Student: A proline sits in the middle of this site, on a helix of the target, a bacterial transcriptional regulator of the PadR-like family. How does the minibinder meet it?

The target sequence is MIRKELVAASAEPLILSLLARGESYGYAIIQEIKTRSGNRMGWTDGMLYPVLHRLERKGQIKSRWAEAENGRKRKYYFLKKDGKKALEEHDEHWAMVHAALSGLRKERYV

The starting binder is RALQSARDAYEFFEQYGGEDDEDAEYGKQFVSYLIKVARGEIEPPDDDSVFGELSPEVAGMTFEEFLEYARREIAAL

Modelled complex:
Amino acid sequence: MIRKELVAASAEPLILSLLARGESYGYAIIQEIKTRSGNRMGWTDGMLYPVLHRLERKGQIKSRWAEAENGRKRKYYFLKKDGKKALEEHDEHWAMVHAALSGLRKERYV
Amino acid sequence: RALQSARDAYEFFEQYGGEDDEDAEYGKQFVSYLIKVARGEIEPPDDDSVFGELSPEVAGMTFEEFLEYARREIAAL
């Protein structure tokens, strides 16, 4: 069981990372998170849409209605420049933390 | 499924609050929508949904009043 605080803390960089790979829509995002986590991270609409709403209000993503092949309308989300910048900052932060932890673990196990 | 979505949305707004008045209004709309779906009062759409209108009572609540109301409504499900 993953703590809700850890899920919430990872939500924004996870969505930004998925959208960096291309535009997507809500159901596809939920399925991608489920698949990539080995079915350990099951998001609901209740978790997804508030995060998407805040990312859009921050100007990090945008949305657009588009018609799918079967005539349905779907709301697609796209990464914006500020979202790409935010993701790059996250990557730099995590790389620094990971390098420090890896060095300490090598000293302990070696 | 719909109940867990309502719980998740409630917990998001309970823990982080609304960032501003627009975000608080979105939270009232979205959580109210998920409660109605969980009750079976409306069918969930196939995709992103247009939320239903808030009742006059809920529309008049402050965000803090709404969170207490939503907590009680979800607990009754």
């Amino acid at each position: 069981m993953i703590r809700k605080e850890l899920v919430a803390a990872s939500a924004e960089p996870l969505i930004l990372s998925l959208l960096a790979r291309g535009e997507s829509y809500g159901y596809a995002i939920i399925q991608e998170i489920k698949t990539r986590s080995g079915n350990r991270m099951g998001w609901t609409d209740g978790m997804l849409y508030p995060v998407l709403h805040r990312l859009e209000r921050k100007g990090q993503i945008k949305s657009r209605w588009a018609e799918a092949e079967n005539g349905r309308k779907r709301k697609y989300y796209f990464l914006k420049k500020d979202g790409k910048k935010a993701l790059e900052e996250h990557d730099e932060h995590w790389a620094m933390v990971h390098a420090a932890l890896s060095g300490l673990r090598k000293e302990r196990y070696v | 499924r719909a109940l867990q979505s309502a719980r998740d949305a409630y917990e998001f707004f309970e823990q982080y609050g609304g960032e501003d008045d627009e975000d608080a209004e979105y939270g009232k709309q979205f959580v109210s929508y998920l409660i109605k779906v969980a009750r079976g009062e409306i069918e969930p759409p196939d995709d992103d949904s247009v939320f239903g209108e808030l009742s006059p009572e809920v529309a008049g609540m402050t965000f803090e009043e709404f969170l207490e109301y939503a907590r009680r409504e979800i607990a009754a499900l």

Tutor: Every structure and binding outcome here is computed, and none is measured. That proline, Pro50, lies against the binder's Phe12 and Phe13 from helix 1 and Phe30 from helix 2. Nearby, acidic binder residues pair with the target's Arg54 and Arg57. Each variant is compared with the template, the best design so far.

Student: What does D48L do, in the binder's loop?

Tutor: Predicted affinity decreases sharply. Asp48 rests against the target's Tyr49 and hydrogen-bonds to it, whereas the leucine variant cannot be placed reliably on the target. Leucine may favor a loop shape that fits poorly here.

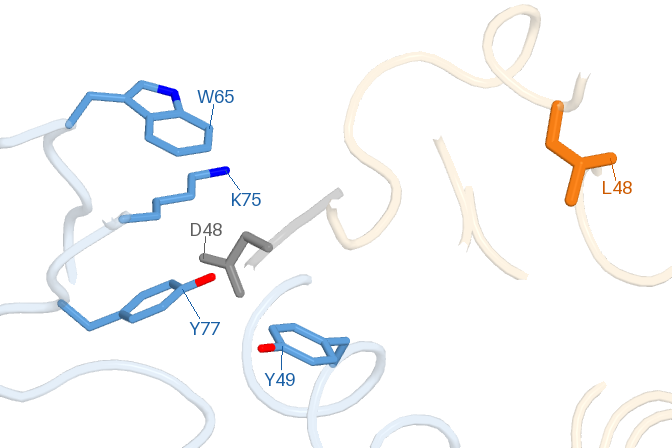
D48L laid onto the template's pose, with the old side chain gray, the new one orange, and target Tyr49, Trp65, Lys75 and Tyr77 blue. In every panel, a dashed line is a polar contact in that particular model; the text follows the consensus of the predictions, so the two can differ.

Student: And P45E, in the same loop?

Tutor: It is predicted to be helpful and becomes the template. Neither proline nor glutamate touches the target steadily. Elsewhere, binder Ser5 gains a hydrogen bond to the backbone of target Gly46, while binder Glu19 and Asp23 lose salt bridges to target Arg54. These mixed changes do not explain the gain.

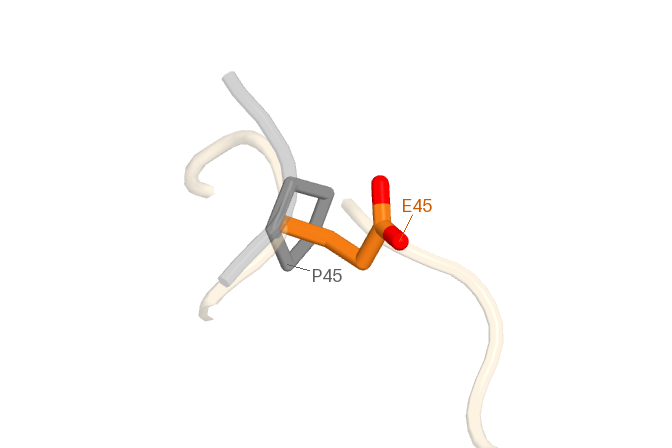
P45E, with no target residue near enough to draw.

Student: What about reversing a loop charge with D47R?

Tutor: That is predicted to be very harmful. In this template Asp47 only grazes the target's Gly26, Tyr27 and Tyr49, yet arginine leaves no dependable binding mode. A positive charge may be unwelcome near the target's Arg72, Arg74 and Lys75.

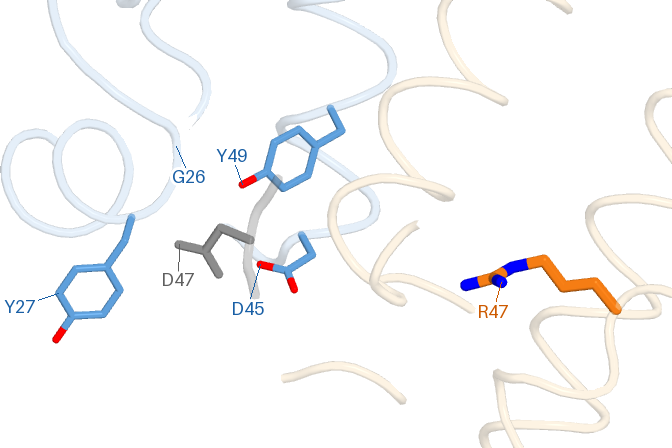
D47R laid onto the template's pose, near target Gly26, Tyr27, Asp45 and Tyr49.

Student: How does Y26Q fare, on helix 2?

Tutor: Predicted affinity decreases greatly. The binder's Tyr26 lays its ring against target His53 and hydrogen-bonds to the backbone of target Tyr49. With glutamine, the binder's placement becomes uncertain, suggesting that a flexible amide cannot stand in for the ring.

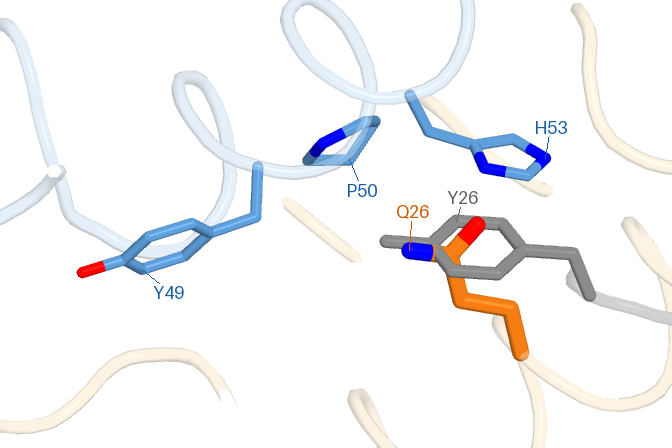
Y26Q beside target Tyr49, Pro50 and His53.

Student: Back in the loop, what happens with D48P?

Tutor: Predicted affinity increases, and this variant is the new template. Asp48, which by now leans on the target's Trp65, gives way to a proline against target Tyr49, while binder Asp47 takes up contact with Trp65. Proline restricts the backbone, so loop shape may matter more here than charge, which would also fit the leucine result.

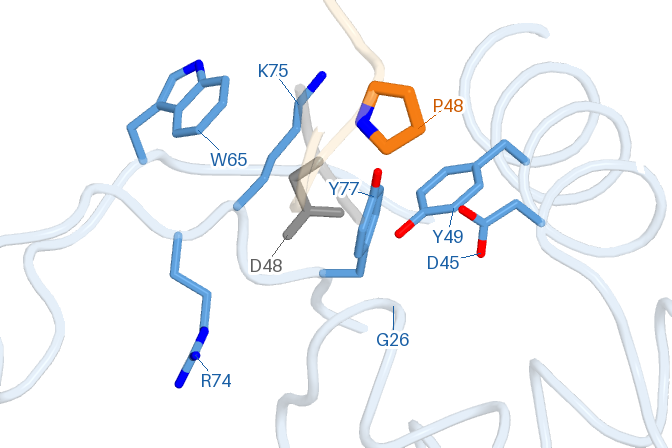
D48P among target residues including Tyr49, Trp65, Arg74 and Lys75.

Student: What does Y26G do?

Tutor: It is predicted to be strongly harmful. Glycine removes the side chain that reaches target His53 and the Tyr49 backbone, and no convincing complex emerges. It may also loosen helix 2.

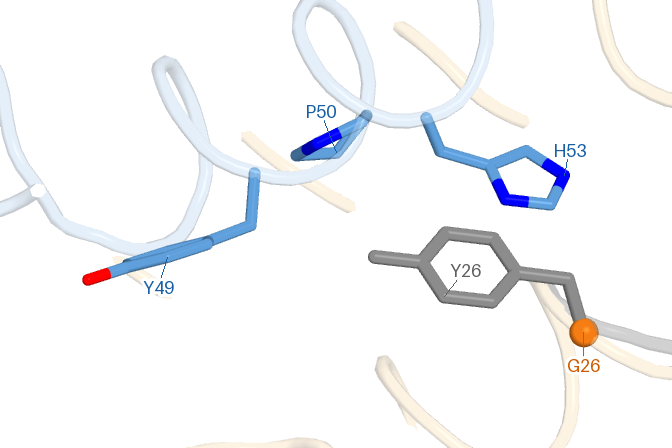
Y26G laid onto the template's pose, facing target Tyr49, Pro50 and His53.

Student: And the combination R1S/F13W/Y16Q?

Tutor: Together they are predicted to be helpful, and all three enter the template. Binder position 1 has no lasting target contact either way. Trp13 keeps phenylalanine's contact with target Pro50, using a broader ring. Tyr16 only brushes the target's Ala8 and Arg54, whereas Gln16 hydrogen-bonds to Arg54. That arginine also gains a hydrogen bond to the backbone of binder Gly17, plus packing and a salt bridge with binder Glu19. This polar network plausibly contributes, but no single substitution can take the credit.

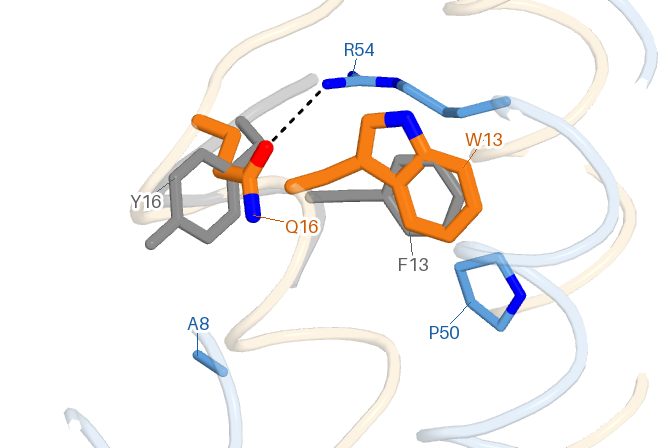
F13W/Y16Q with target Ala8, Pro50 and Arg54.

Student: What about F12L, next door on helix 1?

Tutor: Predicted affinity decreases steeply. Phe12 spans the target's Pro50 and Arg54, but leucine reaches only Pro50. Binder Asp23 also loses its hydrogen bond to target His53, and binder Asp47 leaves target Trp65. Being hydrophobic seems insufficient without the reach of the flat ring.

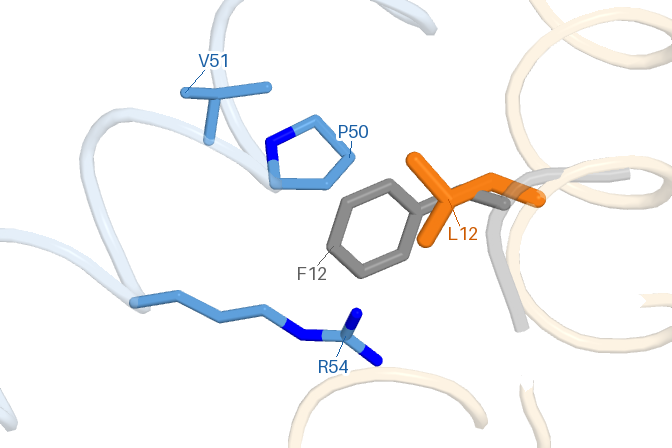
F12L next to target Pro50, Val51 and Arg54.

Student: How does S5R/D20Q/P48F compare?

Tutor: It is predicted to be very harmful. In the template, Ser5 touches target Thr44 and bonds to the Gly46 backbone, Asp20 pairs with target Arg57, and Pro48 meets target Tyr49. The variant has no trustworthy docked arrangement. Crowding, lost charge or a freer loop could each be responsible.

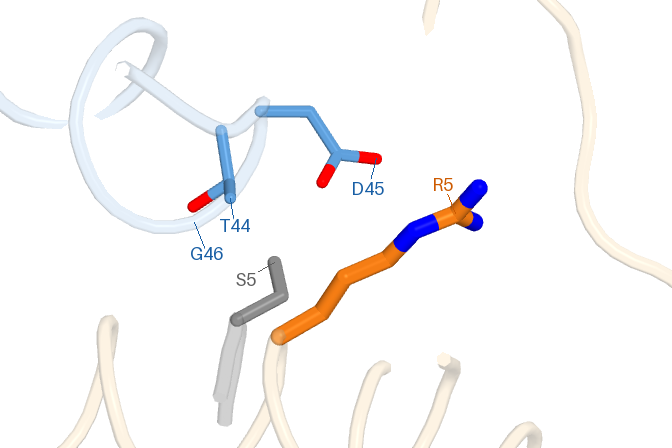
S5R beside target Thr44, Asp45 and Gly46.

Student: What comes of Y26N?

Tutor: A large decrease in predicted affinity. Like tyrosine, asparagine contacts target His53, and it even adds a hydrogen bond there, though binder Ser5 loses its bond to target Gly46. An extra polar contact apparently cannot replace a broad aromatic surface.

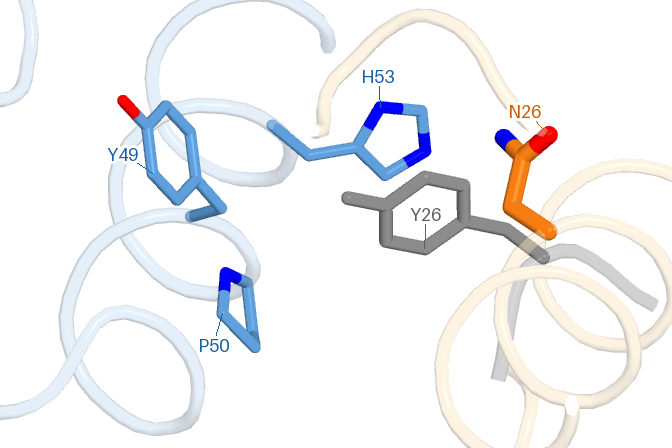
Y26N facing target Tyr49, Pro50 and His53.

Student: And S5T, on helix 1?

Tutor: This substitution is predicted to be highly harmful. Threonine still touches the target's Thr44 and reaches its Asp45, but lacks serine's bond to the Gly46 backbone. Binder Gln4 leaves Thr44, and the hydrogen bond to target His53 passes from binder Asp23 to Glu22. The added methyl group may prevent a close fit.

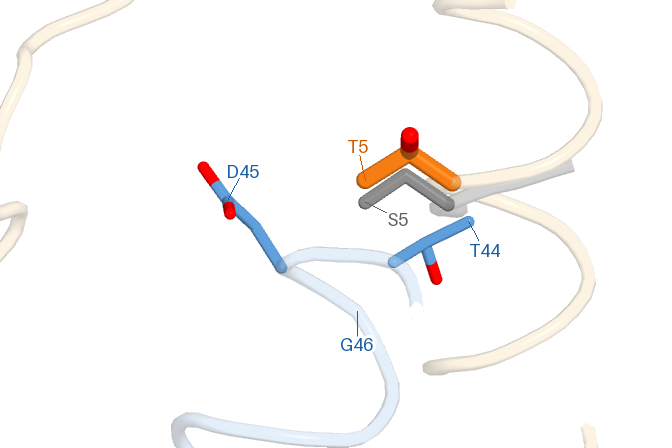
S5T with target Thr44, Asp45 and Gly46.

Student: What does W13T do?

Tutor: Predicted affinity decreases markedly. Tryptophan covers target Pro50, while threonine makes no steady contact. The binder's Ser5 and Gly17 also lose their hydrogen bonds to the target. New links from binder Asp23 to target Arg57 and from binder Tyr26 to the target's Tyr49 backbone do not compensate, so a ring over Pro50 probably helps seat helix 1.

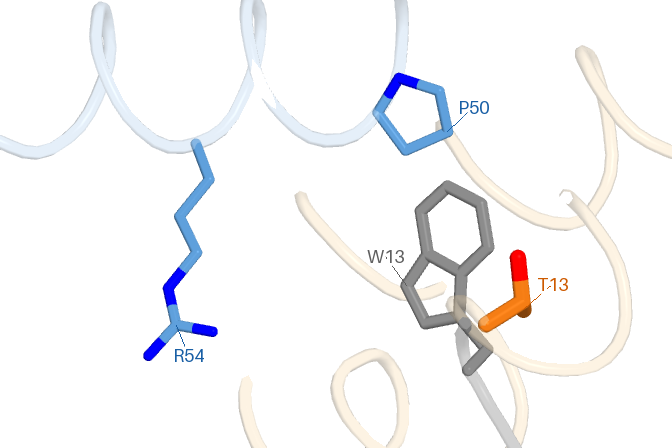
W13T near target Pro50 and Arg54.

Student: What about W13K/Y26D/P48N?

Tutor: The set is predicted to be severely harmful. It replaces the rings resting on the target's Pro50, His53 and Tyr49 with charged or polar groups, and the binder finds no reliable position. That agrees with the single substitutions at 13 and 26, though each one's share is unknown.

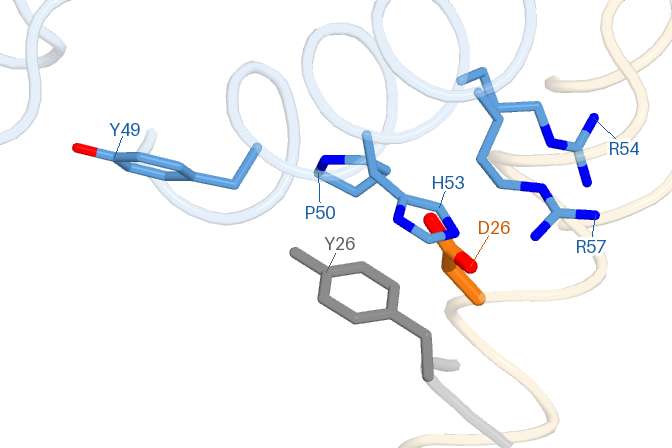
Y26D laid onto the template's pose, with target Tyr49, Pro50, His53, Arg54 and Arg57.

Student: How does S5Y turn out?

Tutor: Predicted affinity decreases a great deal. Tyrosine lies against target Asp45, giving up serine's contact with Thr44 and bond to Gly46. Binder Gln4 loses Thr44 too, and binder Gln16 and Asp23 lose hydrogen bonds to target Arg54 and His53. As with threonine, extra bulk seems to disturb distant contacts.

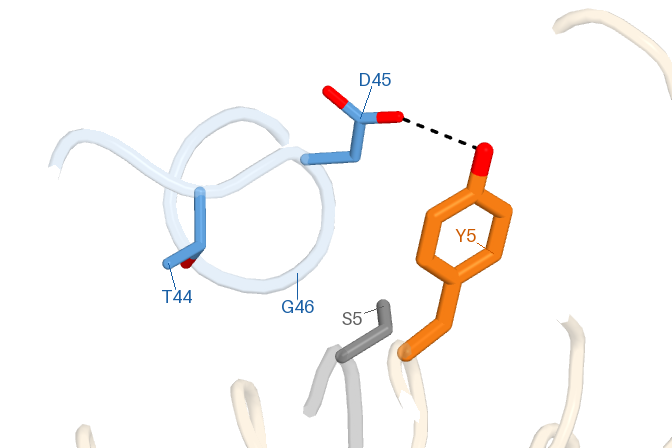
S5Y beside target Thr44, Asp45 and Gly46.

Student: And S5Y/P48F/S49F?

Tutor: It is predicted to be very harmful. Tyr5 touches the target's Asp45 and Gly46 without serine's hydrogen bond. Phe48 meets target Trp65 in place of Tyr49, which is now covered by binder Phe49, where serine only skims target Trp65 and Lys75. Binder Glu19 loses its salt bridge to target Arg57 and sits near the like-charged target Glu12. S5Y alone is already costly, so the phenylalanines can only be said not to rescue it.

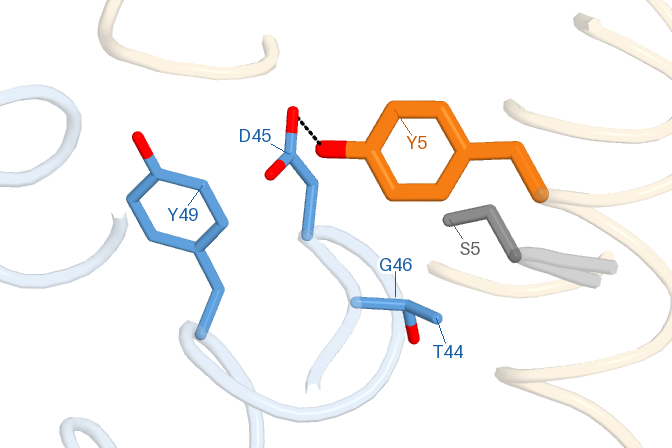
S5Y in the combined variant, with target Thr44, Asp45, Gly46 and Tyr49.

Student: What happens with E19Q/Y26S/S49V?

Tutor: Predicted affinity decreases substantially. Gln19 stays against target Arg54 but lacks glutamate's salt bridges to Arg54 and Arg57, and Ser26 scarcely reaches target His53. Val49 packs more fully than serine against target Trp65 and Lys75, but binder Asp47 loses both. The missing charge and ring are plausible causes, though they cannot be separated here.

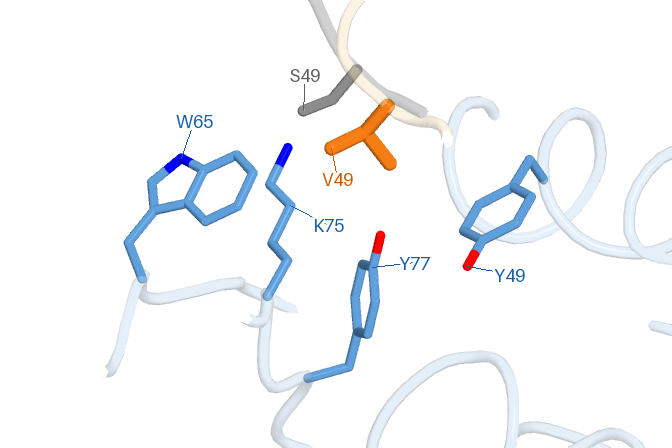
S49V near target Tyr49, Trp65, Lys75 and Tyr77.

Student: Which design is best overall?

Tutor: The one carrying R1S/F13W/Y16Q/P45E/D48P. Its predicted affinity is far above that of the start, and its interface is modelled with confidence.

Its sequence is SALQSARDAYEFWEQQGGEDDEDAEYGKQFVSYLIKVARGEIEPEDDPSVFGELSPEVAGMTFEEFLEYARREIAAL

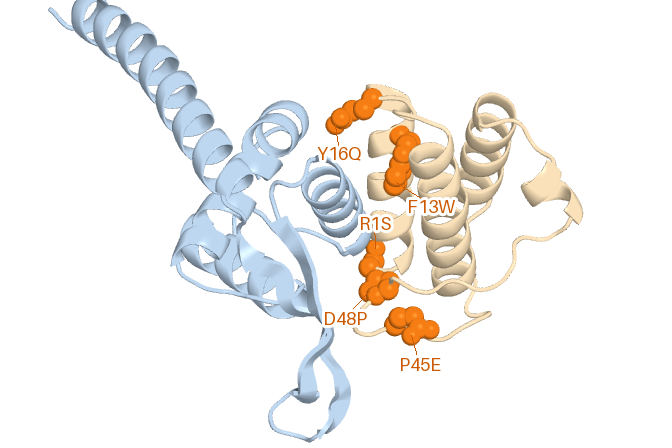
The whole final complex, with the target pale blue, the binder pale orange, and side chains that differ from the start as orange spheres.

Student: So what does this target want from a binder?

Tutor: The predictions favor an aromatic center, with binder Phe12 and Trp13 on target Pro50 and binder Tyr26 on target His53. Binder Phe30 joins them, though it is never varied. Beside the target's Gly46 they favor a small serine at binder position 5, able to bond to the backbone.

Around the target's Arg54 and Arg57, the preferred design offers polar and acidic partners in Gln16, Glu19, Asp20, Glu22 and Asp23, although none is tested alone. In the binder's loop, the predictions favor glutamate at 45, aspartate at 47 and proline at 48. They disfavor removing the rings at 12, 13 or 26, enlarging residue 5, or placing arginine at 47 or leucine at 48.